# Fitting a nanobody to a helix-turn-helix domain

The chemical problem at this site was to cover an oily surface without stranding the polar groups around it. The target, a helix-turn-helix conjugative transposon-like domain-containing protein from Eubacteriales, presented leucines, isoleucines and aromatic rings on its helices, with lysines and chain ends close by. Every structure here was a model, and every verdict on binding came from a calculation, with nothing measured.

Target sequence: MQYNTEFYKLLRQAVYDDTALVRVLDKIMKLINSNSKDDDGEINEDLKSELITYSIELIRNKKIYKKFEI

Starting nanobody: QVQLVESGGGSVQAGGSLRLSCAASGSVSSIRIMGWFRQAPGKEREGVAALENFIGLTFYADSVKGRFTVSLDNAKNTVYLQMNSLKPEDTALYYCAAALRFSTEALDPSIYDYWGQGTQVTVSA

Computed backbone of the complex, before any changes:
Amino acid sequence: MQYNTEFYKLLRQAVYDDTALVRVLDKIMKLINSNSKDDDGEINEDLKSELITYSIELIRNKKIYKKFEI
Amino acid sequence: QVQLVESGGGSVQAGGSLRLSCAASGSVSSIRIMGWFRQAPGKEREGVAALENFIGLTFYADSVKGRFTVSLDNAKNTVYLQMNSLKPEDTALYYCAAALRFSTEALDPSIYDYWGQGTQVTVSA
Repeated sequence: MQYNTEFYKLLRQAVYDDTALVRVLDKIMKLINSNSKDDDGEINEDLKSELITYSIELIRNKKIYKKFEI
Repeated sequence: QVQLVESGGGSVQAGGSLRLSCAASGSVSSIRIMGWFRQAPGKEREGVAALENFIGLTFYADSVKGRFTVSLDNAKNTVYLQMNSLKPEDTALYYCAAALRFSTEALDPSIYDYWGQGTQVTVSA
């Protein structure tokens, strides 16, 4: 995943905008999937749900947006 | 359990560059933040740079902004610290660390669960 200027612009929009949130999730979904696998290489749906929830909470966190001030 | 191994330290003259690497192994999918810390003799360990693993948020100490860049290669589970325009005051033992929970205080060593052994960086005047 390449974290560039256009991604961070989308990330700032995703604090308030649902369409931008979905687009951020789409861009990181391959990374979420690769980190959601059990020892046998199969997707663990509980772990995947946890990582999606974690990512949403992170993206919508106004304290993070304020700290990065871009 | 997570294991962290740093490499890339060395001696360089002021104005030079070094790139540190930290390879993570074990339960790497549990990591949320990877950070770089440093400690000079007689000083407290201080946060240098950190990166959140999923959306790529970066954190930098004011003393290194514009000179140091943290990055992550997810496929290799390796975090890098590119150090440019090095100064004698950057001389320290540099540590890689991993946190299993996110915090906006990513430069605070107390949030980190796993630590590497450190790699020495020495910058000559």

Residues are numbered sequentially along each chain, with no antibody scheme. A script chose the substitutions and applied them to the best design so far, called the parent sequence.

At the start, the binder's CDR2 loop laid F54, I55, L57 and F59 against the target's hydrophobic side chains, while E52 hydrogen-bonded to target Y54. From CDR1, S29 touched target N35 and R32 rested on target Y54. CDR3 set F102 against target Y54, L58 and I64, with T104 and E105 meeting target K67.

## The CDR2 turn and the lysine edge

Trial 1 made the substitution G56->Y, and predicted affinity was essentially unchanged. The glycine's backbone had hydrogen-bonded to target Y8, whereas the tyrosine lay against target M1, Y3 and L31. Binder I55 took over the bond to Y8 and added contacts with target F7 and I28, but binder N53 lost its backbone bond to target Y3. Gains and losses apparently cancelled, and glycine stayed.

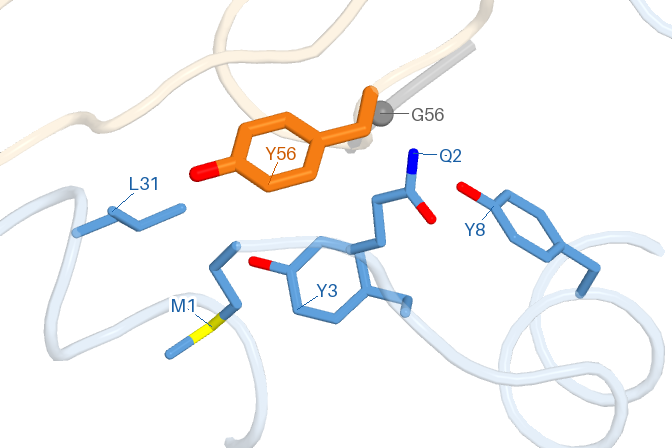
G56->Y near target M1, Y3, Y8 and L31, with the old residue in gray, the new one in orange and the target's residues in blue. Throughout, dashed lines are the polar contacts of just the one model drawn; the text goes by what most predictions agree on, which may be fewer bonds.

In trial 2, T104->Y was disfavored by the calculation. Threonine had made a backbone hydrogen bond to target K67, and tyrosine replaced it with packing against target N61, K63 and K67. Binder S29, N53 and G56 also lost contacts, suggesting that fitting a ring here disturbed the rest of the interface.

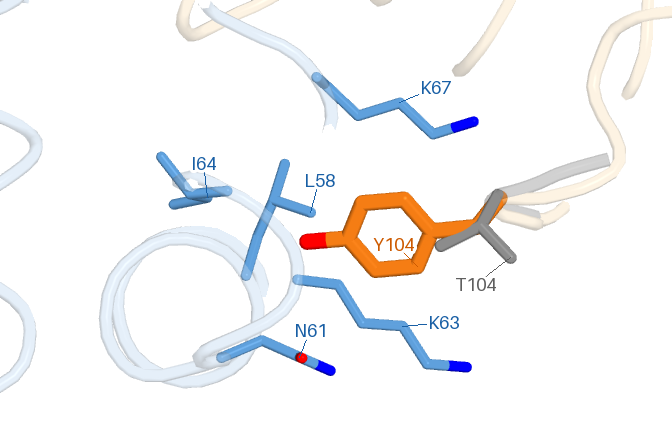
T104->Y beside target N61, K63 and K67.

## CDR1 and the central helices

With R32->K in trial 3, predicted affinity fell. Arginine had rested on target Y54, but lysine only grazed target L47, and the nanobody docked differently. Both residues are positive, so the difference may have been arginine's flat guanidinium group, which lies well against aromatic rings.

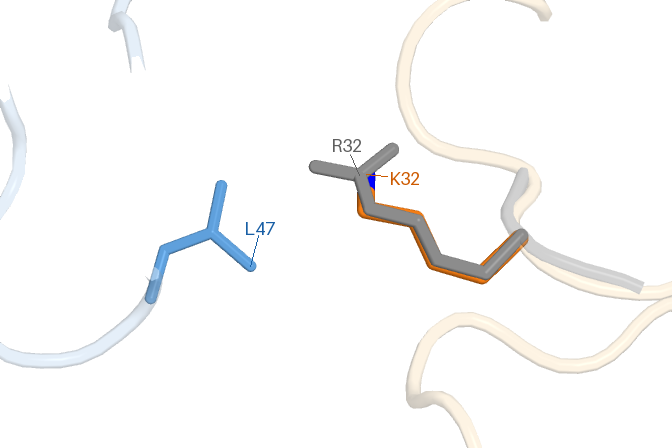
R32->K near target L47, with the old binder superimposed on the new pose.

Trial 4 combined R32->L with F59->V, and predicted affinity fell sharply. The parent's contacts at these positions were with target Y54 and F68, respectively. The variant could not be placed reliably, so the loss could not be traced to either shorter side chain.

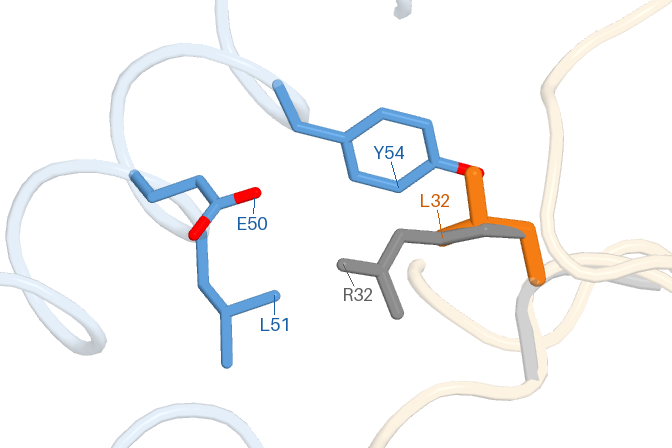
R32->L near target E50, L51 and Y54, with the variant overlaid on the parent's pose.

S29->N, in trial 5, left predicted affinity about level. Asparagine kept serine's contact with target N35, reached target L47 and hydrogen-bonded to the backbone of target K37. Framework N74 gained a bond to N35, while binder N53 lost its bond to target Y3. The extra polar contacts may only have replaced bonds to water, and serine remained.

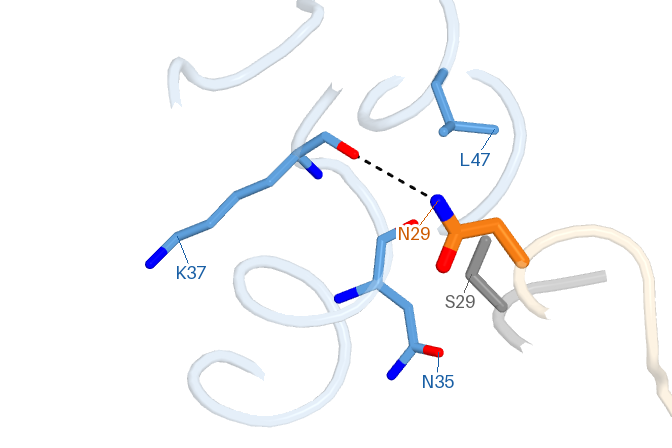
S29->N among target N35, K37 and L47.

Trial 6 paired S29->R with G56->S, which the calculation disfavored. Arginine made the same contacts as asparagine had, plus a salt bridge to target D38. Serine touched target Y3 but lacked glycine's bond to target Y8, and binder N53 again lost its bond to Y3. The new salt bridge did not make this pair an improvement, though the cost could have come from either substitution.

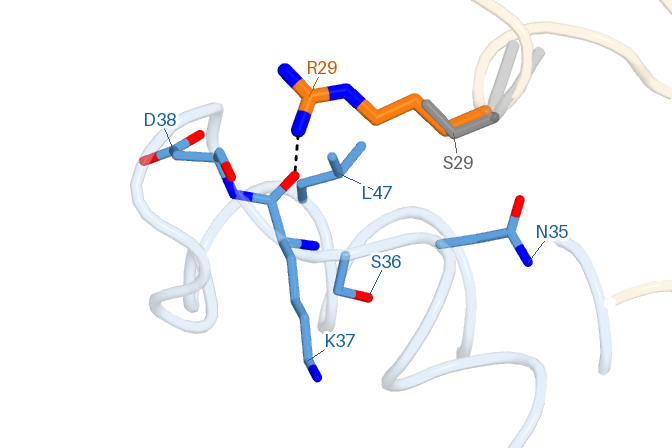
S29->R beside target N35, K37, D38 and L47.

## CDR3 at the lysines

Trial 7 introduced T104->D, and predicted affinity rose. Where threonine had offered a backbone hydrogen bond to target K67, aspartate formed salt bridges with both K63 and K67 and packed against the latter. A compact negative side chain plausibly suited these two lysines, which lay about one helical turn apart. This design became the parent sequence.

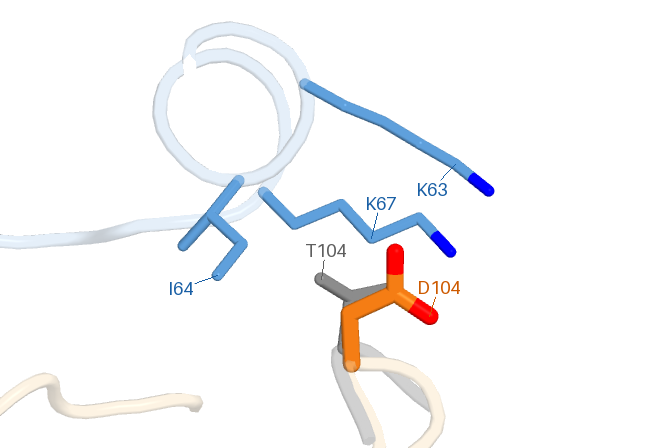
T104->D next to target K63, I64 and K67.

## CDR2 and the surrounding contacts

E52->N in trial 8 was strongly disfavored by the calculation. Glutamate had hydrogen-bonded to target Y54 and packed against both that ring and target L58. With asparagine, no trustworthy complex emerged. The shorter, neutral side chain may have been unable to reproduce that combination of reach and hydrogen bonding.

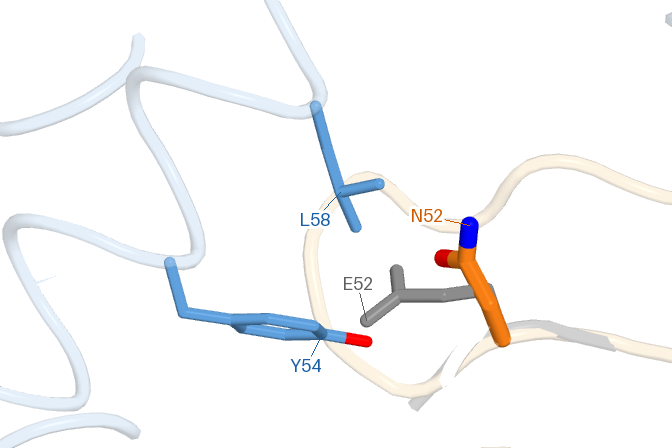
E52->N near target Y54 and L58, with the variant placed on the parent's pose.

Trial 9 tried G56->E, and predicted affinity dropped steeply. Glycine's bond to target Y8 gave way to packing and a hydrogen bond at target M1. The pose shifted: binder F54 lost its backbone bond to target Y3, I55 left target L11, and S29 left target N35. Since tyrosine had been tolerated here, charge beside a hydrophobic patch seemed a likelier problem than bulk alone.

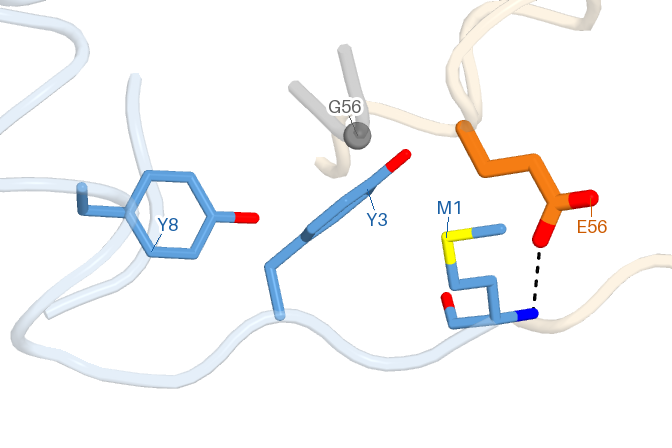
G56->E beside target M1, Y3 and Y8.

For trial 10, E52->T and D104->M together brought a large fall in predicted affinity. They removed both the carboxylate that bonded to target Y54 and the one that paired with target K63 and K67. The modelled arrangement was too uncertain to apportion the loss, although it fitted the earlier sensitivity of binder position 52.

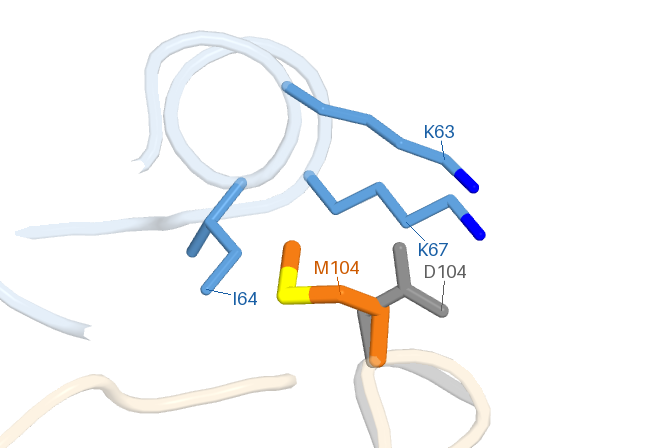
D104->M near target K63, I64 and K67, with the variant overlaid on the parent's pose.

In trial 11, the calculation strongly disfavored F54->L with G56->Y. Phenylalanine had spanned target L31, I32, N35, L51 and Y54. Leucine kept the backbone bond to target Y3 but packed only against L31 and Y54. The new tyrosine lay against target Q2, Y3 and L31, while binder I55 again took over the bond to target Y8 and lost contact with target I59. Because G56->Y had been neutral in an earlier parent, an underfilled pocket at binder position 54 was the likelier explanation, though F54->L was never tried alone.

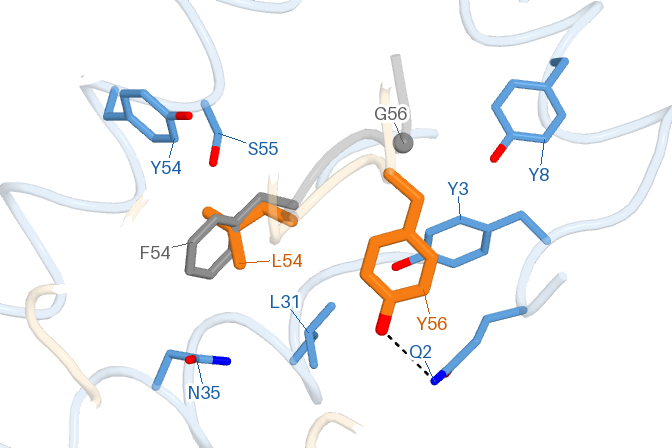
F54->L and G56->Y among target Q2, Y3, Y8, L31, N35 and Y54.

Trial 12 made F54->Y and D104->E, and predicted affinity fell a long way. One substitution added a hydroxyl to the ring that had sat among target L31, I32 and L51, and the other lengthened the acid that had faced the target's lysines. Burying a hydroxyl can be costly, but without a dependable model of the complex, the cause stayed open.

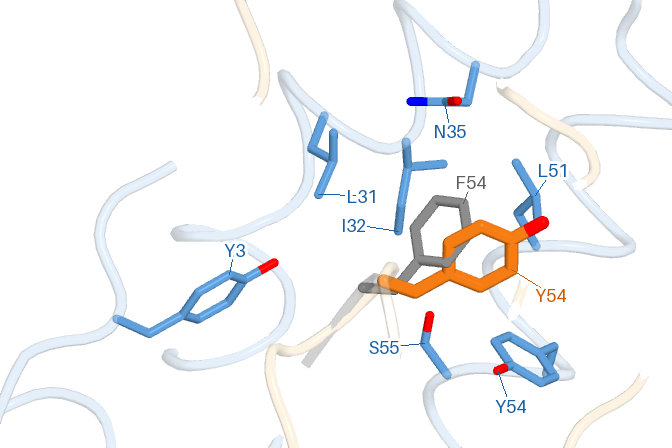
F54->Y near target L31, I32, N35, L51 and Y54, with the variant placed on the parent's pose.

Trial 13 brought S29->R together with L57->F, and predicted affinity declined. Arginine kept the contact with target N35 and bonded to the backbone of target K37. In this parent, leucine had touched only target F68, while phenylalanine also reached target L11, L58, I64 and Y65. However, binder F54 and G56 lost their backbone bonds to target Y3 and Y8, and new bonds formed from G56 to Y3 and from binder L72 to target M1. The larger ring may have displaced CDR2, but its effect could not be separated from the arginine's.

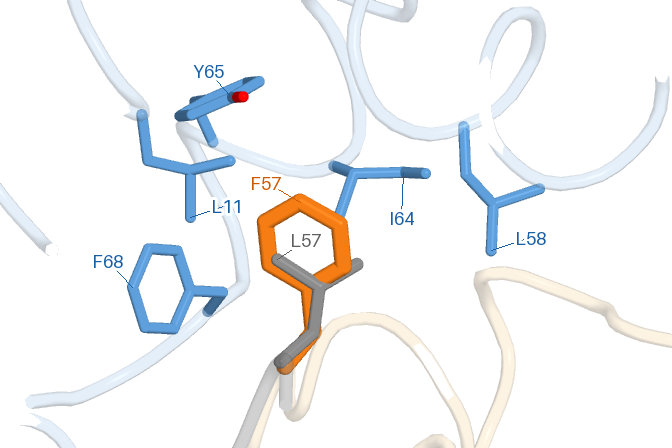
L57->F among target L11, L58, I64, Y65 and F68.

## Around target Y54 and the C-terminal segment

R32->G and F102->H, combined in trial 14, were heavily disfavored by the calculation. Glycine made no consistent contact in place of arginine's with target Y54. Histidine abandoned phenylalanine's packing on target L58 and I64, sitting instead against target L51 and Y54 and hydrogen-bonding to target E50. The pose shifted, and binder E52 lost its bond to Y54. Weakening two supports around the same tyrosine may have let the nanobody slide.

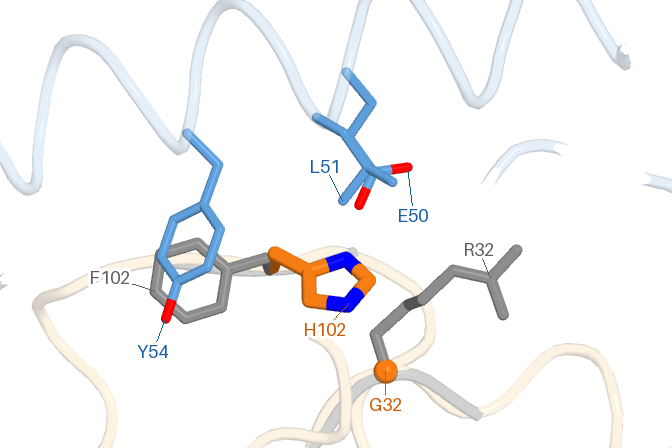
F102->H and R32->G near target E50, L51 and Y54, with the old binder superimposed on the new pose.

In trial 15, G56->L with L57->D sent predicted affinity far down. The new leucine found no lasting partner to replace glycine's bond to target Y8. Aspartate gave up the contact with target F68 and formed salt bridges to target K63 and K66 in a different docking arrangement. A charge may have been ill-suited to a position that had faced hydrophobic residues, though neither substitution was isolated.

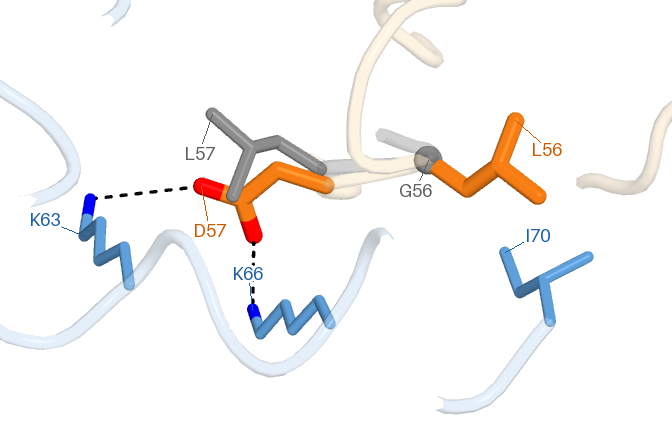
L57->D and G56->L near target K63, K66 and I70, with the old binder superimposed on the new pose.

Trial 16 joined L57->I with F59->L, and predicted affinity rose. Isoleucine extended position 57's contact from target F68 to I64 and I70 as well. Position 59, which in this parent touched target K67, now also met F68, as did binder F102 and A106. Binder D104 lost its salt bridge to K67, and E52 no longer packed on target Y54. The two aliphatic side chains seemed to let the binder close around F68, with the credit belonging to the pair. Both were carried into the new parent sequence.

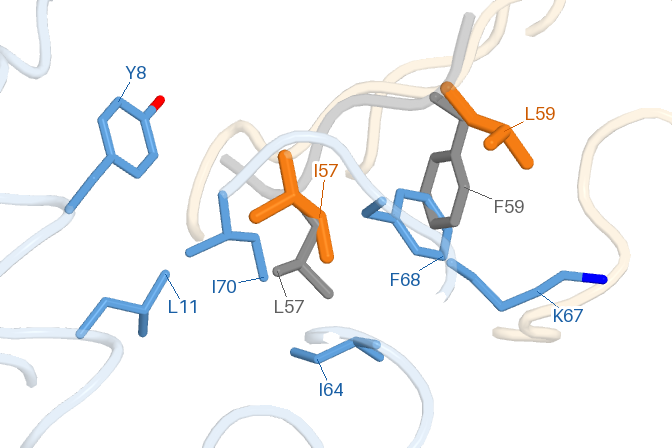
L57->I and F59->L beside target I64, K67, F68 and I70.

Trial 17 restored the starting residue with D104->T, and predicted affinity fell sharply. Aspartate had been packing against target K67. Threonine instead lay against target Y54, E57, L58 and K63, with a backbone bond to K63, in a different pose. The parent's contacts did not explain so large a loss, although the acid's general attraction to the lysines may have helped orient the nanobody.

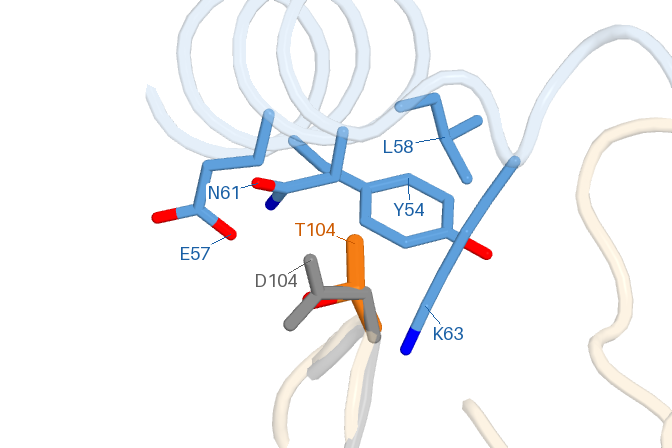
D104->T near target Y54, E57, L58 and K63, with the old binder superimposed on the new pose.

## What this target wants from a binder

The best design came from trial 16 and carried L57->I, F59->L and T104->D. Its predicted affinity was far above that of the start, and its interface was modelled with confidence.

Final nanobody: QVQLVESGGGSVQAGGSLRLSCAASGSVSSIRIMGWFRQAPGKEREGVAALENFIGITLYADSVKGRFTVSLDNAKNTVYLQMNSLKPEDTALYYCAAALRFSDEALDPSIYDYWGQGTQVTVSA

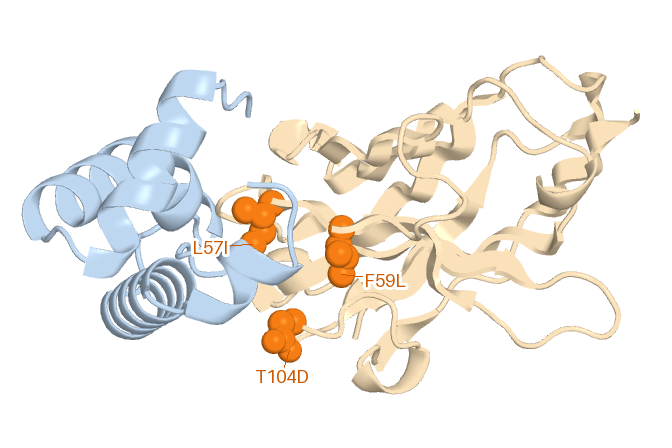
The final complex, with the target in pale blue, the binder in pale orange and the side chains that differ from the start as orange spheres.

The predictions favored a hydrophobic core, with binder F54 among target L31, I32, L51 and Y54, I55 against target L11, L58 and I59, and F102 across target Y54, L58, I64 and F68. Medium-sized aliphatic residues at binder positions 57 and 59 were favored together around target F68. The evidence for positions 54, 57, 59 and 102 came only from paired substitutions, and I55 was never varied.

Single substitutions gave firmer support to three charged binder residues: arginine at 32 and glutamate at 52, both meeting target Y54, and a short acid at 104 facing the target's lysines. Beside it, binder E105 kept a salt bridge to target K67. Positions 29 and 56 tolerated asparagine and tyrosine, respectively, without predicted gain.

The calculations argued against lysine at binder position 32, a shorter neutral residue at 52, an acid at 56 and an aromatic ring at 104. Added contacts brought no predicted benefit in the variants that also lost CDR2's backbone bonds to target Y3 or Y8.